The target was a DUF4219 domain-containing protein from Obtectomera, possibly a single domain of it.

Target sequence: MASSIKIDRLTGDNYDTWKINMRAILIKDDLWEYVSGALPKPQLSDSKYADWIKMDRKAESDLLLSISPSELAALVGWS

Starting binder sequence: DEEFSLEEAKEIVDKAAKKLAKIGEDMKYYFLLLFIARKIRDLIEDAEELGEDNEALLASIMKEINRYVRMLLNMEERANLDEEEEQ

Predicted starting complex, target first:
Amino acid sequence: MASSIKIDRLTGDNYDTWKINMRAILIKDDLWEYVSGALPKPQLSDSKYADWIKMDRKAESDLLLSISPSELAALVGWS
Amino acid sequence: DEEFSLEEAKEIVDKAAKKLAKIGEDMKYYFLLLFIARKIRDLIEDAEELGEDNEALLASIMKEINRYVRMLLNMEERANLDEEEEQ
Repeated sequence: MASSIKIDRLTGDNYDTWKINMRAILIKDDLWEYVSGALPKPQLSDSKYADWIKMDRKAESDLLLSISPSELAALVGWS
Repeated sequence: DEEFSLEEAKEIVDKAAKKLAKIGEDMKYYFLLLFIARKIRDLIEDAEELGEDNEALLASIMKEINRYVRMLLNMEERANLDEEEEQ
């Protein structure tokens, strides 16, 4: 239902294709402007701050979930 | 674990932002690096806006800044290695 469109997860060798598809997904979900920075964060004191942060975390989740587990571990480092 | 001061985090993000601007979307993991760098800058902005008004919240923000800075540095290193492999 929501987000039924799916792309191949990012691996070591498909960044160029992943990039194109990921941007399209983020645009479809109205999240691209959070990734690109085109929709600036309101100040901490702004009443819209909490709503903006909620959308920003959705964008982060979409990005991180689009990365294969082994690639994600390599990119963020093992702890 | 290493903890970064607010000034150290600014320097790391500024260097990353210059590299992203220079190379652009051809840099591997560009979208991830762009997003993480922007998130660090936003958290720094929040920390500066907050100041000392809420010490618990400031500490929480500094913890998040440190987490994202460590992620940024690792992703930059990985991006450089992958970029060299493709050349």

All structures and effects on binding were computed predictions, not measurements.

With Arg38Lys and Leu50Phe, the binder was predicted to bind worse than the starting design. Lys38, in helix 2, kept the salt bridge to target Asp56 but lost arginine's hydrogen bond to the target Tyr34 backbone and its contact with target Trp52. Phe50 lay more fully against target Leu44 than leucine had. Either mutation could have been responsible, and neither was kept.

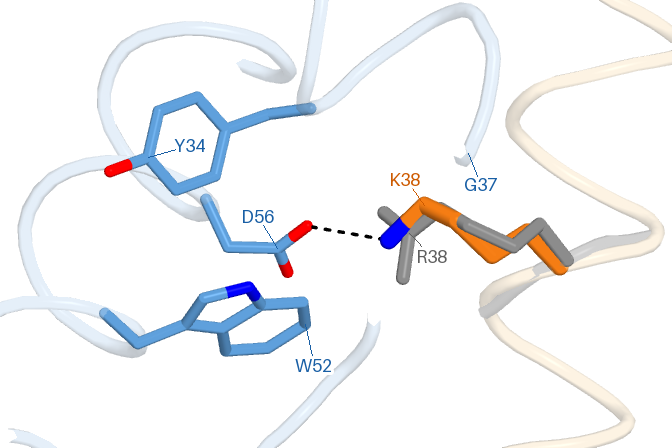
Arg38Lys near target Tyr34, Gly37, Trp52 and Asp56, with the old side chain gray, the new one orange and target residues blue. Dashes in these pictures mark polar contacts in a single prediction; the text counts only contacts that most of the models share.

Met75Asp was tried, and modelled binding dropped. Both side chains touched target Leu75 from helix 3, but aspartate put a charge beside that hydrophobic residue, a plausible cost. Binder Lys28 also lost its hydrogen bond to the target Gly12 backbone.

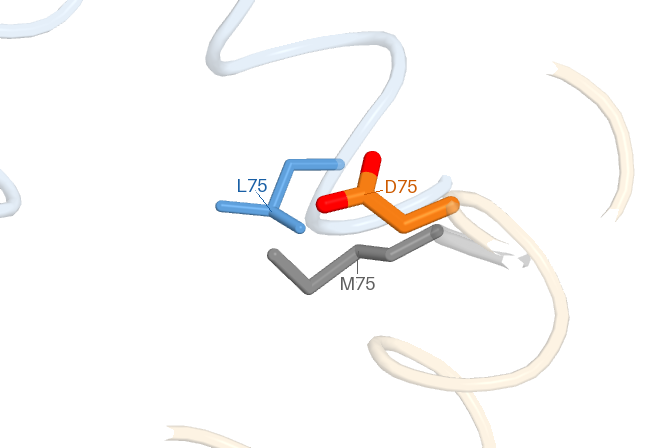
Met75Asp beside target Leu75.

Phe31Leu with Asp42Asn seemed to help predicted binding. In helix 2, Leu31 stayed against target Trp18 and Trp32, exchanged target Lys19 and Arg23 for Met22, Val35 and Leu63, and hydrogen-bonded through its backbone to target Tyr15. Asn42 touched target Lys41, as aspartate had. Leucine's more hydrophobic surroundings may explain the gain, although its effect was not isolated. This candidate became the best design so far.

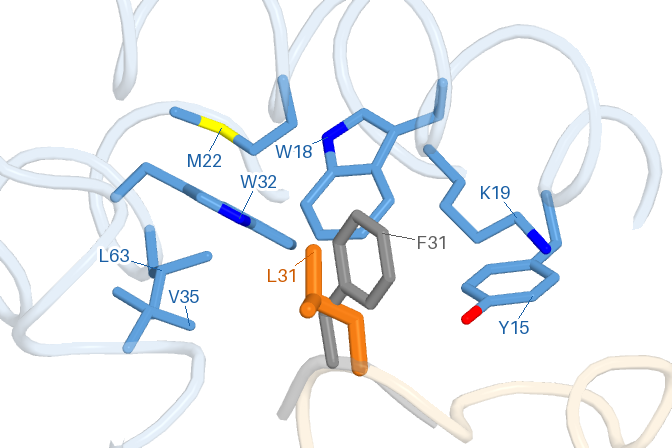
Phe31Leu among target Tyr15, Trp18, Met22, Trp32, Val35 and Leu63.

Predicted affinity for Leu32Ile with Phe35Tyr, both in helix 2, was essentially unaltered. Tyr35 retained the ring's packing and added hydrogen bonds to target Asp56, whereas Ile32 kept target Trp18 but lost Leu63 and Ile67. Gain and loss may have cancelled, and the pair was not carried forward.

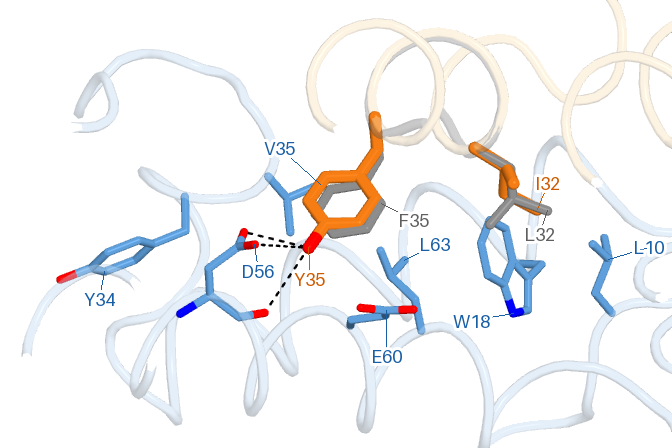
Phe35Tyr and Leu32Ile with target Trp18, Val35, Asp56, Glu60 and Leu63.

With Arg78Lys, the binder was expected to bind about equally well. This helix 3 position still rested on target Ala74 and Leu75 but lost its salt bridge to target Glu71, which therefore appeared to contribute little. Arginine was retained.

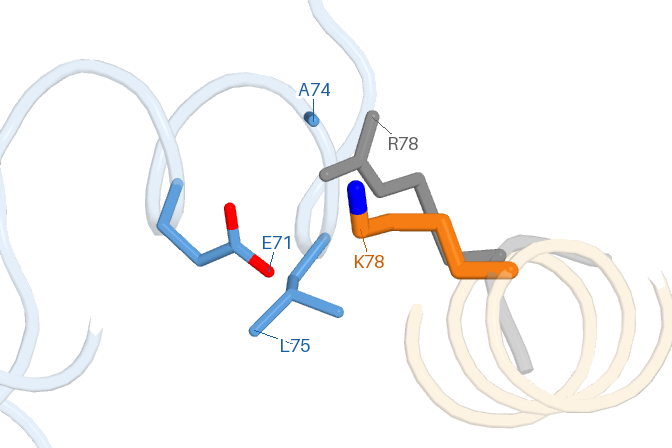
Arg78Lys near target Glu71, Ala74 and Leu75.

Lys28Thr and Asp46Tyr were tried together, and computed binding fell sharply. In the binder's loop, Thr28 lost the hydrogen bond to target Gly12 and only grazed target Tyr15. In helix 2, Asp46 had formed a salt bridge with target Lys41 and a hydrogen bond with target Tyr49, which the bulky, neutral tyrosine did not reproduce. The penalty could not be apportioned between the sites.

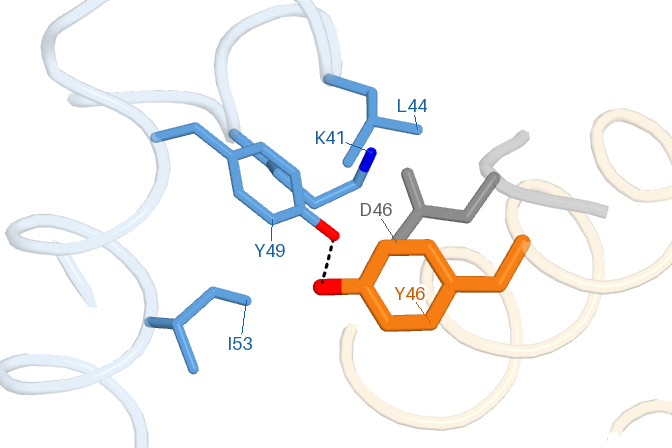
Asp46Tyr near target Lys41, Leu44, Tyr49 and Ile53.

Leu31Tyr with Asp46Glu seemed to hurt predicted binding severely. Tyr31 lost target Trp18, Met22, Val35 and Leu63, contacting Lys19 and Arg23 instead. Glu46 preserved the salt bridge to target Lys41 but not the packing or the hydrogen bond to target Tyr49, suggesting that side-chain length mattered as well as charge. Both mutations were discarded.

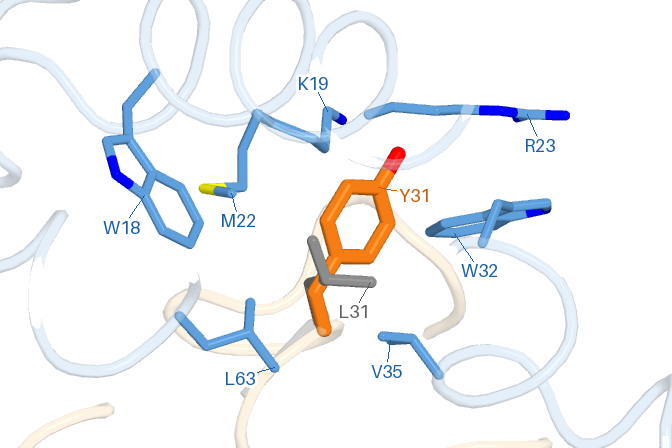
Leu31Tyr among target Trp18, Lys19, Met22, Arg23 and Trp32.

Modelled affinity for Phe35Arg was about unchanged. Arginine gave up the ring's packing against target Val35 and Glu60, stayed on target Leu63, and formed salt bridges with target Asp56 and Glu60. At this border between hydrophobic and acidic surfaces, charge pairing could apparently substitute for aromatic packing. Phe35 was kept.

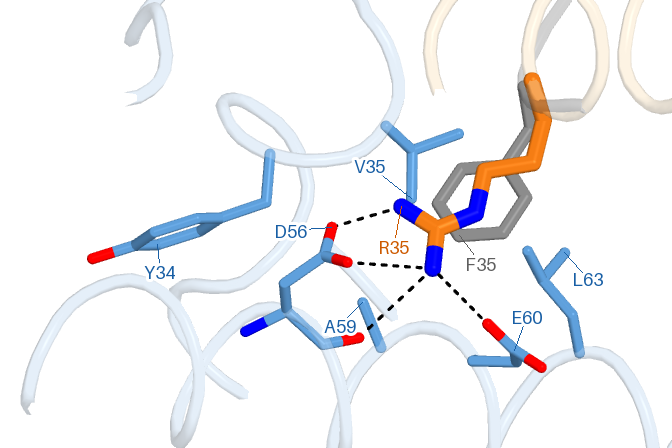
Phe35Arg with target Val35, Asp56, Glu60 and Leu63.

Given Asn74Phe, the binder was predicted to bind about as well as the best design so far. The new ring in helix 3 lay against target Leu75, Val76 and Gly77, which asparagine had only brushed, while binder Arg78 lost contact with target Ala74. The added hydrophobic surface brought no evident benefit and was not adopted.

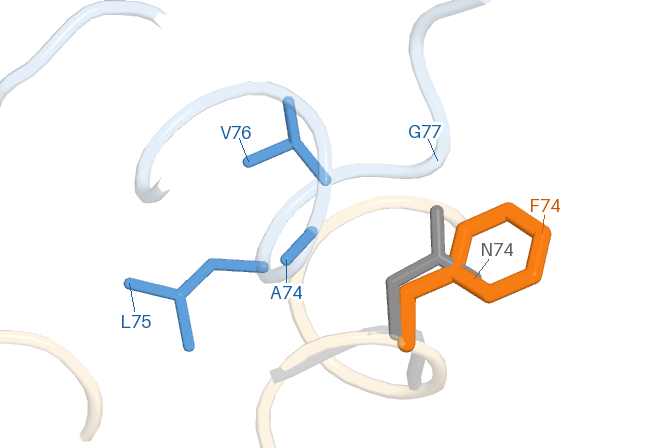
Asn74Phe beside target Ala74, Leu75, Val76 and Gly77.

When Glu25Lys and Tyr68Arg were tried, predicted binding declined. Loop residue 25 lost its backbone hydrogen bond to target Lys19, perhaps through repulsion between the lysines. In helix 3, Arg68 replaced tyrosine's hydrogen bond and packing against target Glu60 with a salt bridge. Either change could have caused the decline, and neither was retained.

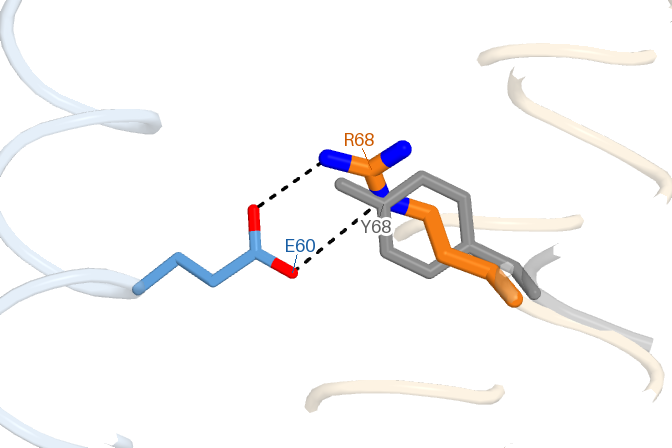
Tyr68Arg beside target Glu60.

Arg38Lys alone seemed to do little to modelled binding and was not kept. Arginine's hydrogen bonds to the target backbone at Val35 and Ser36 gave way to a hydrogen bond at Tyr34 and a salt bridge with target Asp56. This tolerance pointed to Leu50Phe as the liability in the first candidate, although the binder had since changed.

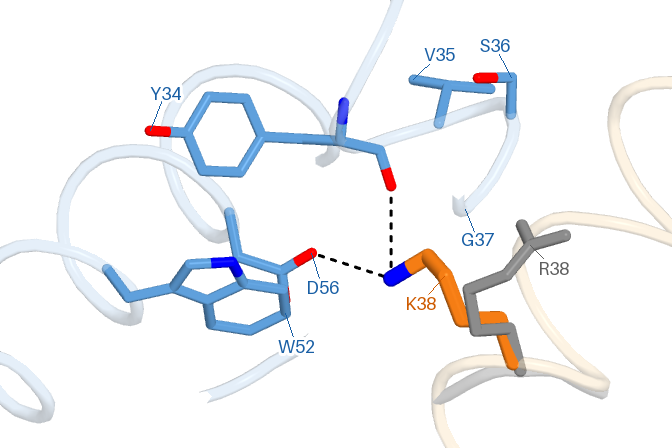
Arg38Lys near target Tyr34, Val35, Ser36, Gly37 and Asp56.

Computed affinity for Lys39Tyr was reduced. From helix 2, lysine had formed salt bridges with target Asp56 and Glu60, whereas tyrosine merely leaned on Glu60. This acidic patch probably favored a positive charge at binder position 39, and a new salt bridge from binder Arg38 to target Asp56 did not make up the loss.

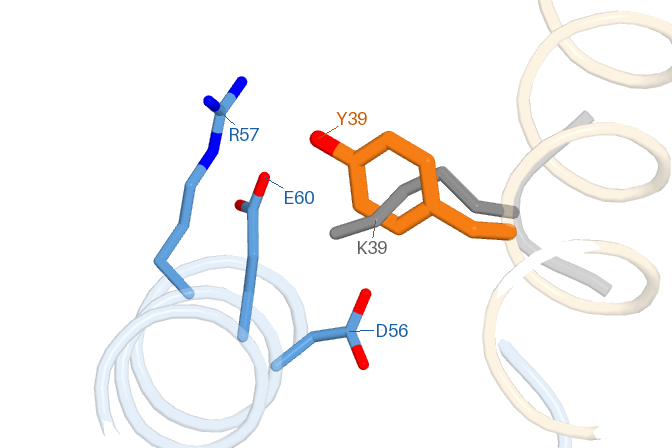
Lys39Tyr near target Asp56, Arg57 and Glu60.

With Leu31Tyr alone, the binder was expected to bind less well. Tyrosine kept the backbone hydrogen bond to target Tyr15 but again traded hydrophobic neighbors for target Lys19 and Arg23, which the original phenylalanine had also touched. The hydrophobic site thus seemed to accommodate leucine better than an aromatic ring. The larger drop seen earlier implied an additional cost from Asp46Glu.

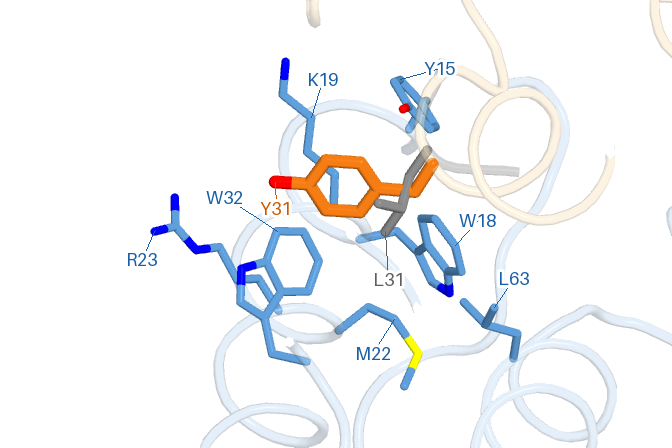
Leu31Tyr with target Tyr15, Trp18, Lys19, Met22, Arg23 and Trp32.

Met75Thr was tried, and predicted binding rose. Threonine touched target Leu75 as methionine had, while binder Tyr29 shifted its packing from target Leu75 to Tyr15 and binder Leu32 lost target Leu63. These contacts did not clearly explain the gain, though threonine offered a small side chain without aspartate's charge. This candidate became the best design so far.

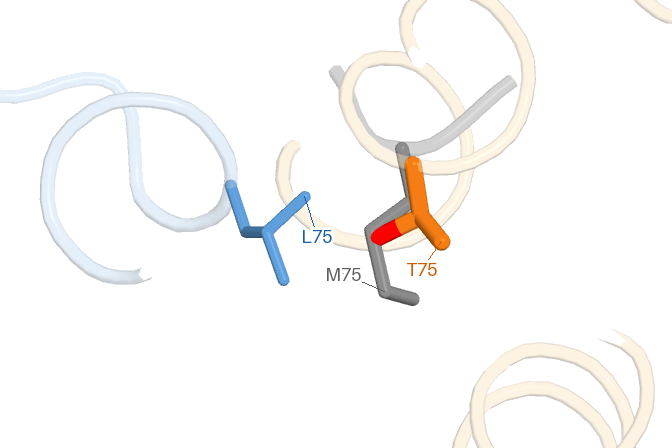
Met75Thr beside target Leu75.

Predicted affinity for Leu32Ile with Phe35Tyr, now alongside Thr75, was again about the same. Tyr35 once more hydrogen-bonded to target Asp56, and Ile32 lost target Ile67. The new polar contacts may have done little more than replace bonds to water, and the pair was set aside.

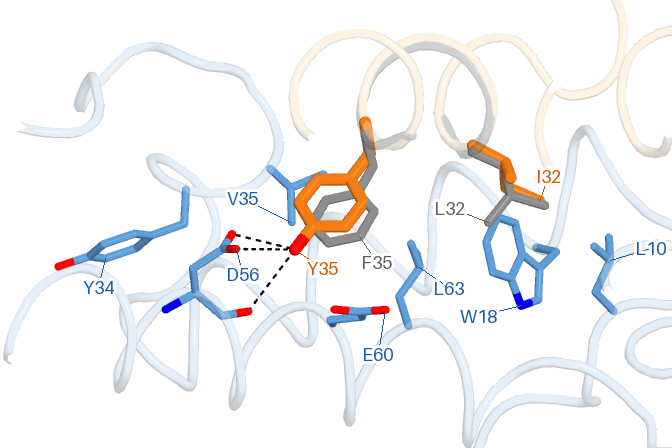
Phe35Tyr and Leu32Ile near target Trp18, Val35, Asp56, Glu60 and Leu63.

With Asp1Ser and Leu32Ile, the binder was modelled to bind about equally well. Its N-terminal residue made no lasting contact with the target in either form. Ile32 stayed on target Trp18 and swapped target Ile67 for Leu75, consistent with either aliphatic side chain serving there. Neither mutation was adopted.

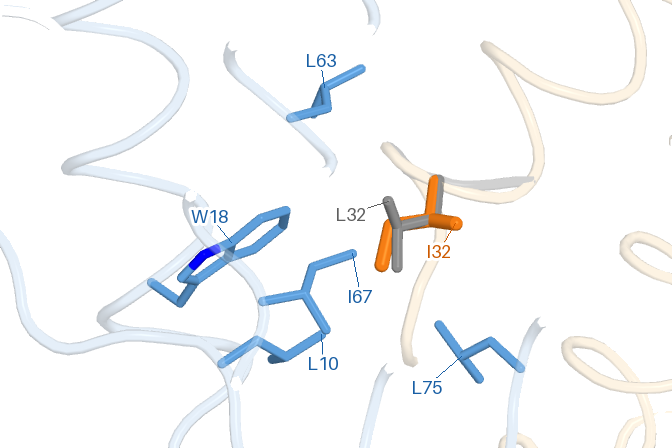
Leu32Ile among target Leu10, Trp18, Leu63, Ile67 and Leu75.

The best design overall carried Phe31Leu, Asp42Asn and Met75Thr. It was predicted to bind far better than the starting design, with a confidently modelled interface.

Final binder sequence: DEEFSLEEAKEIVDKAAKKLAKIGEDMKYYLLLLFIARKIRNLIEDAEELGEDNEALLASIMKEINRYVRMLLNTEERANLDEEEEQ

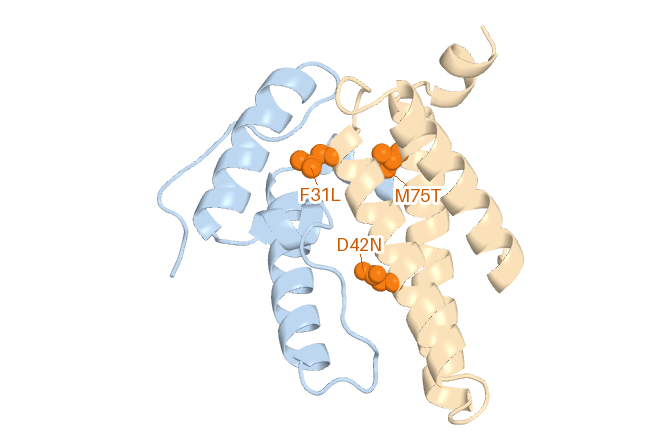
The final complex, with the target pale blue, the binder pale orange and side chains that differ from the start as orange spheres.

The predictions favored an interface carried mainly by binder helix 2. They supported leucine at position 31 against target Trp18, Met22, Trp32 and Val35, a positive charge at 39 for target Asp56 and Glu60, and a short acidic side chain at 46 for target Lys41 and Tyr49. In helix 3, they preferred small, neutral threonine at 75 beside target Leu75. Binder Glu25, Lys28 and Tyr68 seemed worth preserving, although each was changed only alongside another mutation.

Other binder positions appeared more permissive, accepting leucine or isoleucine at 32, phenylalanine, tyrosine or arginine at 35, and arginine or lysine at 38 and 78. The predictions argued against tyrosine at 31 or 39, aspartate at 75 and, less directly, a larger side chain at 46.